Q: The target is a DUF4258 domain-containing protein: MDPVILASARKHGIEDTDMLHAYRNPIRVFQADDLVMLIGADETGRLLEVGVVAGDGVEFIVHAMAARPRFLERP

The starting binder is a nanobody, numbered sequentially along its chain: DVQLVESGGGLVQPGGSLRLSCAASGFTSSIGAMGWFRQAPGKEREFIGAIIRKIGLTYYAVSEKGRFTISRDNSKNTLYLQMNSLRPEDTAVYYCAAIDRPKFNLNSLEGYPYWGQGTLVTVSS

Predicted starting complex, target first:
Amino acid sequence: MDPVILASARKHGIEDTDMLHAYRNPIRVFQADDLVMLIGADETGRLLEVGVVAGDGVEFIVHAMAARPRFLERP
Amino acid sequence: DVQLVESGGGLVQPGGSLRLSCAASGFTSSIGAMGWFRQAPGKEREFIGAIIRKIGLTYYAVSEKGRFTISRDNSKNTLYLQMNSLRPEDTAVYYCAAIDRPKFNLNSLEGYPYWGQGTLVTVSS
């Protein structure tokens, strides 16, 4: 099921198709409380951080931007 | 600690299907991801796919996409691997694995501290 992209996810100018590519192809995962941060490549190979929350069988992309350095370190 | 028990392996003919199960017990609320790996005779253990427990996102190794499907039960403590159109090359011991950390890589063996005993799948005429 495709996630719902919220307005908060668009504020850094990441295209929906690039968000979805990173969302479907994560290489690293960071979890805190209710937020899951997925680190994955967009369609051009740039690493994005994509923030996801889940509710009642629906996933919401609430955040997307170029991955910050703290998310590029090995876990 | 988390404990994992696989079941559902066996002998199947080429073109057949099998559904593997992995029951997780212990401190399952700490699980961040569960995954499936396999090890064919004479080969290294390889990643099949995983699910991020909190959001239900499934991710597959490129080579396995299309024939294998990962799912879970309503409790999120039982992981399934549905294998269709099986080939002799799919003969392997299949392992369930889990991660109980907040930060992890999905497709790396060394990222998974918990492993099941394995279940043998044999695909042969």

Where do they meet?

A: The binder's CDR3 loop pairs backbone to backbone with a target strand at Val29 and Gln31. CDR2 covers the target's hydrophobic Val29, Val36, Leu38 and Val52, and reaches Tyr23 and Pro26. All structures and effects on binding here are computed predictions, not measurements.

Q: Binder Ile55 rests against target Val36, Leu38 and Val52, while binder Phe104 touches Val29 and Gln31. Tell me whether Ile55Arg/Phe104Met affects binding.

A: It seems to: predicted binding weakens. The variant has no reliable pose, so its contacts are unknown. A charged arginine may suit that hydrophobic patch poorly.

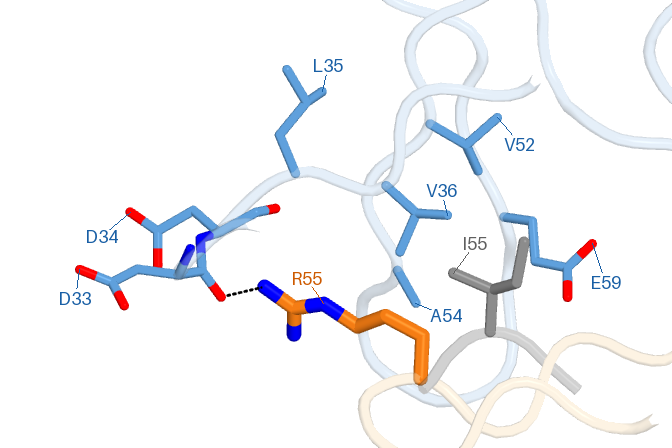
Ile55Arg near target Val36, Val52 and Glu59, with the old side chain gray, the new one orange and target residues blue. Throughout, dashed lines are the polar contacts of just the one model drawn; the discussion ignores those that don't recur across predictions.

Q: Binder Ile52 touches target Val29, and binder Tyr59 lies against Asn25 and Pro26. Claim: Ile52Thr/Tyr59Gly beats the current lead. Agree or disagree?

A: Disagree; it is predicted to bind far worse, and its placement is uncertain. Both changes remove nonpolar surface, which plausibly undermines CDR2 packing.

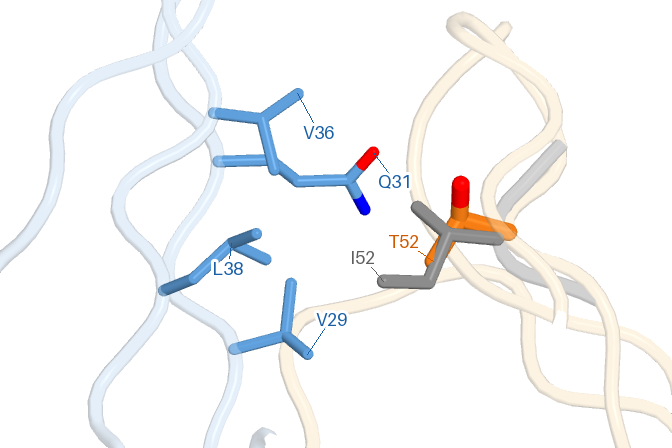
Ile52Thr, laid onto the earlier design's pose, near target Val29 and Val36.

Q: Binder Pro102 shares a backbone hydrogen bond with target Gln31. Changing it along with the isoleucine on target Val29 gives Ile52Thr/Pro102Ala. Is binding unchanged?

A: No, predicted binding drops sharply, again without a dependable pose. Ile52Thr is the common suspect, though losing proline's rigidity could also matter.

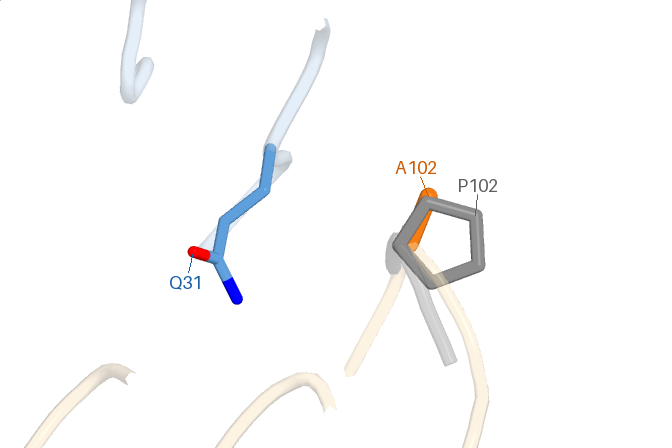
Pro102Ala beside target Gln31.

Q: Binder Lys54 bonds to the target's Asp33 backbone, and binder Asn105 hydrogen-bonds to Arg28. Should I expect Lys54His/Asn105Ile to boost binding?

A: No, expect a decline. The histidine touches target Gln31 and Val36, and the isoleucine Arg28 and Pro75. Both hydrogen bonds are gone, and packing apparently fails to replace them.

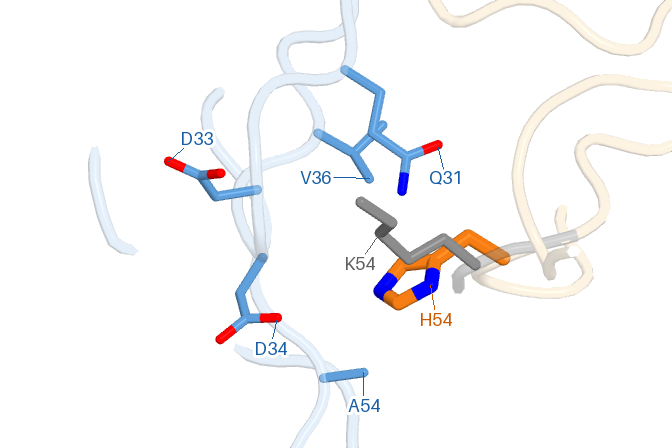
Lys54His near target Gln31, Asp33 and Val36.

Q: Binder Pro102 and Phe104 pair with the target backbone at Gln31 and Val29. Tell me whether Pro102Arg/Phe104Tyr affects binding.

A: It doesn't appear to in the predictions. Both backbone bonds survive, and the tyrosine adds a hydrogen bond to target Gln31. Keeping the ring and the strand pairing may be what counts.

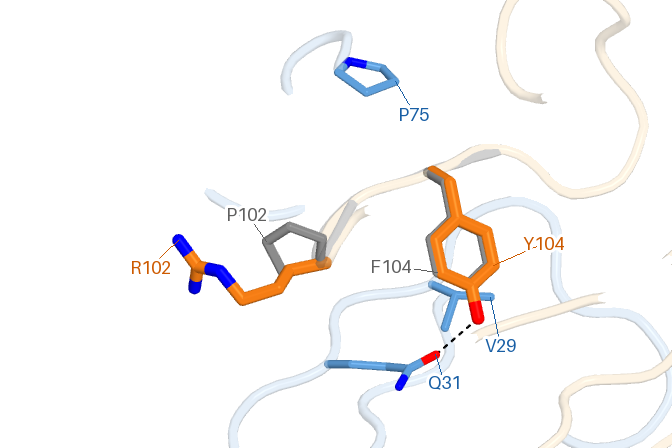
Pro102Arg/Phe104Tyr near target Val29, Gln31 and Pro75.

Q: Tyr59Trp/Phe104Val replaces the binder rings on target Asn25 and Pro26, and on Val29 and Gln31. Would you agree that it binds better?

A: No, it is predicted to bind worse. The tryptophan keeps only target Pro26, and the valine moves to Pro75. Binder Lys103 takes over the backbone bond to target Val29, while the bonds to Gln31 and Arg28 disappear, suggesting that CDR3 slips out of register.

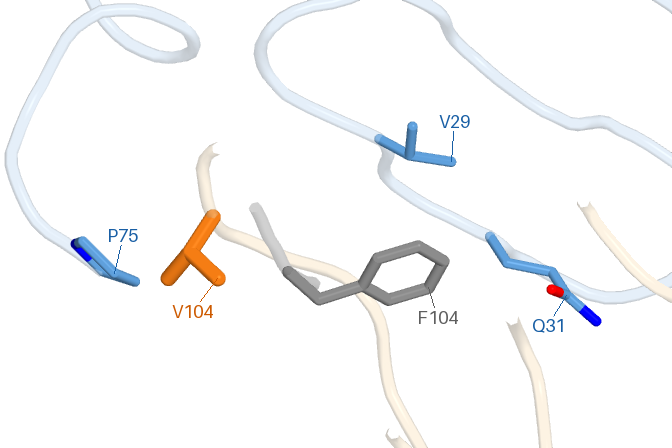
Phe104Val near target Val29, Gln31 and Pro75.

Q: Binder Leu57 touches target Tyr23 and shares Pro26 with binder Tyr59. Does Leu57Trp/Tyr59Leu leave binding unchanged?

A: No, computed binding falls steeply. The pose is too uncertain for contacts to explain why.

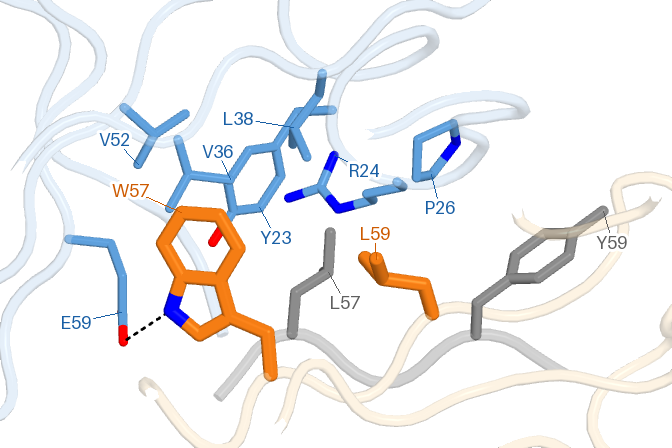
Leu57Trp/Tyr59Leu near target Tyr23, Arg24 and Pro26.

Q: Binder Lys54 bonds to target Asp33, while binder Arg101 only grazes Gln31. Should Lys54Gln/Arg101Asn boost binding?

A: No, expect little change. The glutamine keeps the bond to the target's Asp33 backbone and the Val36 contact, and the asparagine stays peripheral. Some packing shifts elsewhere, but neither positive charge seems essential here.

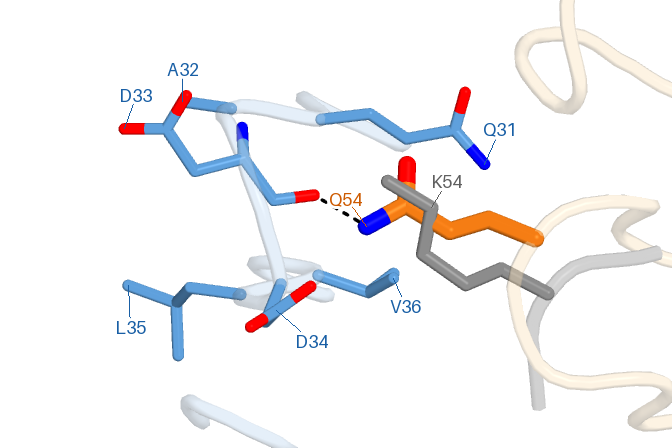
Lys54Gln near target Asp33, Asp34 and Val36.

Q: Binder Ile55 sits on target Val36, Leu38 and Val52, and binder Pro102 on Gln31. Tell me whether Ile55Leu/Pro102Glu matters.

A: It seems to: modelled binding weakens. The glutamate keeps the backbone bond, but the leucine misses target Leu38, and binder Leu57 trades target Tyr23 for Glu59. Either altered branching or the added charge could be responsible.

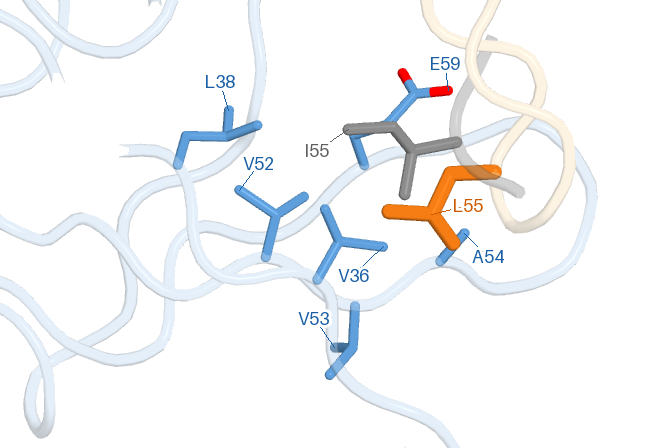
Ile55Leu near target Val36, Leu38 and Val52.

Q: Binder Tyr59 contacts target Asn25 and Pro26; binder Lys103 contacts Phe30 and Pro75. Claim: Tyr59Gln/Lys103Arg is a better binder. Agree or disagree?

A: Disagree; the prediction is about equal. The glutamine retains target Asn25 and the arginine Phe30, so the lost proline contacts appear dispensable in this combination.

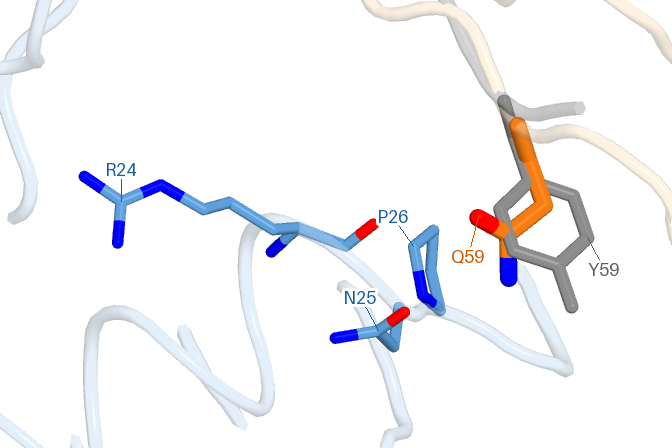
Tyr59Gln near target Arg24, Asn25 and Pro26.

Q: Lys103Tyr/Asn105Ser replaces that same lysine on target Phe30 and Pro75, plus the asparagine bonded to Arg28. Does binding stay the same?

A: No, predicted binding rises greatly, and this becomes the current lead. The tyrosine nestles among target Arg28, Val29, Phe30, Phe71 and Pro75, and hydrogen-bonds to the Glu73 backbone. The serine makes little contact. The ring probably drives the gain by filling space between strand and helix, though this trial doesn't isolate it.

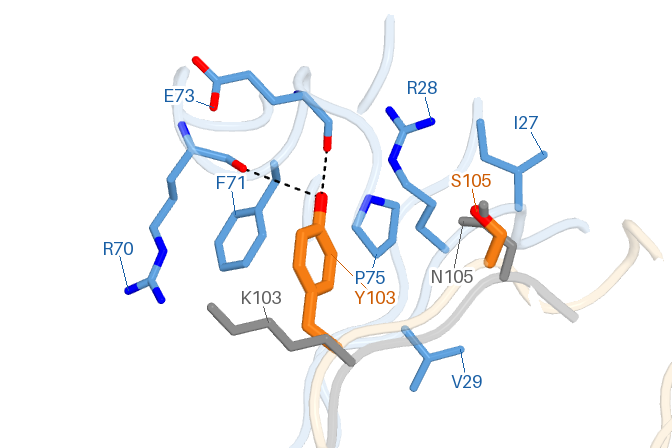
Lys103Tyr/Asn105Ser near target Arg28, Phe71, Glu73 and Pro75.

Q: In this lead, binder Ile52 and Phe104 both press on target Val29. Should I expect a boost from Ile52Met/Phe104Leu?

A: No, expect a large decline, with no trustworthy pose. Both replacements are hydrophobic, which suggests that shape matters around target Val29.

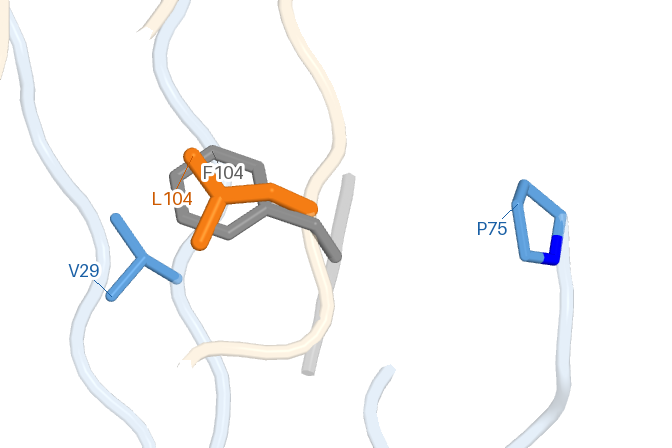
Phe104Leu near target Val29 and Pro75.

Q: Binder Ile31 touches target Gln31, and binder Leu57 touches target Tyr23 and Glu59. Tell me whether Ile31Gln/Leu57Trp affects binding.

A: It seems to: predicted binding weakens. The new glutamine hardly reaches the target. The tryptophan adds target Leu38, Val52 and a hydrogen bond to Glu59, but binder Lys54 and Ile55 lose contacts. Its bulk may displace those neighbours.

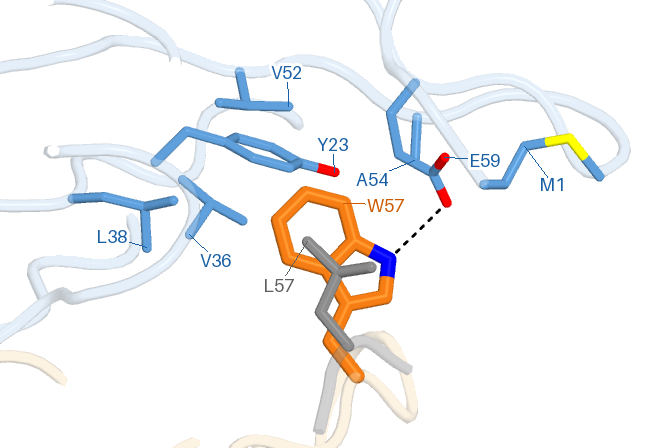
Leu57Trp near target Tyr23, Leu38, Val52 and Glu59.

Q: Binder Ser30 skims target Gln31, and binder Ile31 rests on it. Claim: Ser30His/Ile31Arg beats the current lead. Agree or disagree?

A: Disagree; computed binding is about equal. The histidine stays marginal, while the arginine keeps target Gln31 and forms a salt bridge with Asp33. At the rim, competition from water may leave that bridge worth little.

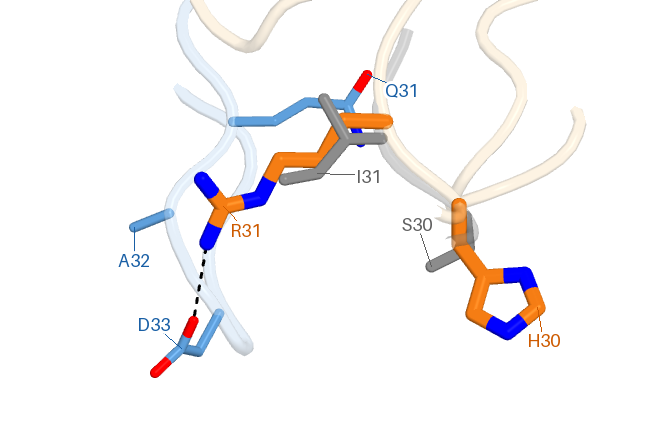
Ser30His/Ile31Arg near target Gln31, Ala32 and Asp33.

Q: Binder Gly32 only brushes target Gln31, as binder Ser105 does Ile27, Arg28 and Pro75. Does Gly32Tyr/Ser105Asn leave binding unchanged?

A: No, predicted binding goes up, and both changes carry forward. The tyrosine lies against target Gln31, and the restored asparagine regains its hydrogen bond to Arg28 and its packing on Pro75. Either could supply the improvement.

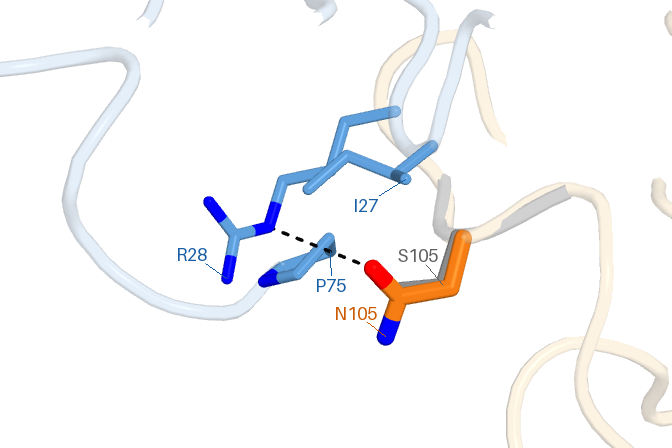
Ser105Asn near target Ile27, Arg28 and Pro75.

Q: Binder Ile52 now touches target Val29 and Val36. Binder Tyr59 bonds to the target's Tyr23 backbone and covers Arg24 and Pro26. Should Ile52Leu/Tyr59Pro boost binding?

A: No, expect a steep decline. The leucine keeps only target Val29 and the proline only Pro26. Thinner packing and the missing hydrogen bond probably contribute, and proline may strain the binder's backbone.

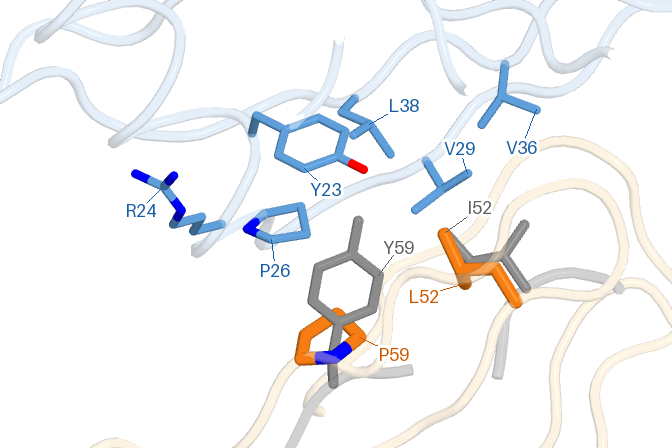
Ile52Leu/Tyr59Pro near target Tyr23, Pro26, Val29 and Val36.

Q: Binder Pro102 pairs with target Gln31, while binder Gly111 has no lasting contact. Tell me whether Pro102Glu/Gly111Asp affects binding.

A: It seems to: modelled binding weakens greatly. The backbone pairing holds, and the aspartate forms a salt bridge with target Arg74. However, binder Tyr103 loses target Phe71 and its bond to the Arg70 backbone, and binder Asn105 loses Pro75. The new bridge may come at the cost of a better CDR3 fit.

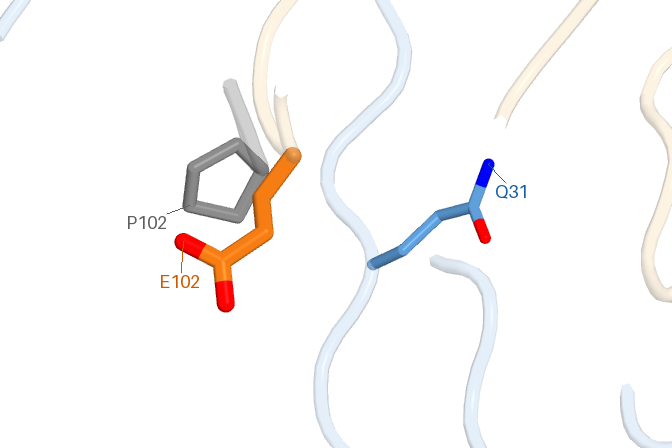
Pro102Glu beside target Gln31.

Q: Binder Lys54 now touches target Gln31 and Val36 and forms a salt bridge with Asp34; binder Asn105 bonds to Arg28. Claim: Lys54Thr/Asn105Met binds better. Agree or disagree?

A: Disagree; it is predicted to bind worse. The threonine hydrogen-bonds to target Gln31 but misses Asp34 and Val36, and the methionine keeps only Pro75. Losing the polar links to the target's charged side chains is a plausible cause.

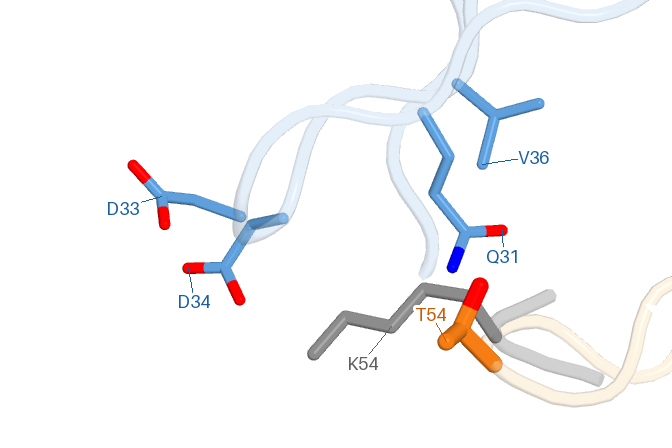
Lys54Thr near target Gln31, Asp34 and Val36.

Q: Which design comes out best overall?

A: The one carrying Gly32Tyr/Lys103Tyr, with position 105 back to asparagine. It is predicted to bind far better than the start, with a confidently modelled interface: DVQLVESGGGLVQPGGSLRLSCAASGFTSSIYAMGWFRQAPGKEREFIGAIIRKIGLTYYAVSEKGRFTISRDNSKNTLYLQMNSLRPEDTAVYYCAAIDRPYFNLNSLEGYPYWGQGTLVTVSS

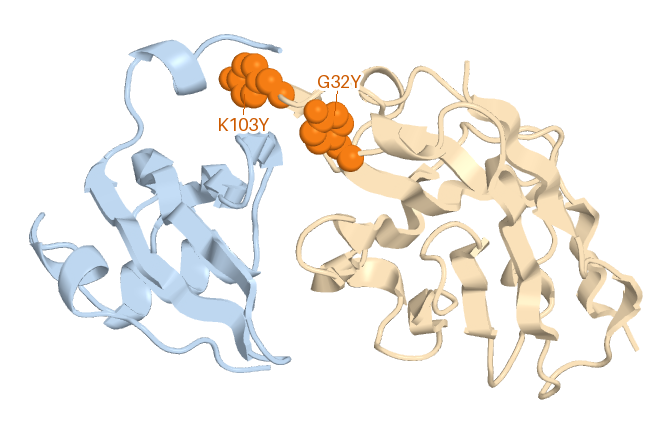
The final complex, with the target pale blue, the binder pale orange and side chains that differ from the start as orange spheres.

Q: What does this target want from a binder?

A: The predictions favor a CDR3 that pairs with the target's strand at Ile27, Val29 and Gln31. On the binder, they favor tyrosine at 103, with its ring against target Phe30 and Phe71 and hydrogen bonds to the nearby backbone. They also favor an aromatic ring at binder position 104 over target Val29, and a small polar residue at 105, where asparagine reaches target Arg28.

In the binder's CDR2, they favor isoleucines at 52 and 55 on the hydrophobic patch, a long polar side chain at 54, and leucine at 57. Tyrosine suits 59, though glutamine is tolerated. In CDR1, Tyr32 may add useful packing.

Because changes come in pairs, these preferences are inferences. The predictions argue against reshaping either isoleucine, removing the ring at 104, or placing tryptophan at 57, glutamate at 102 or a hydrophobic residue at 105. An extra salt bridge appears to be no substitute for a close fit.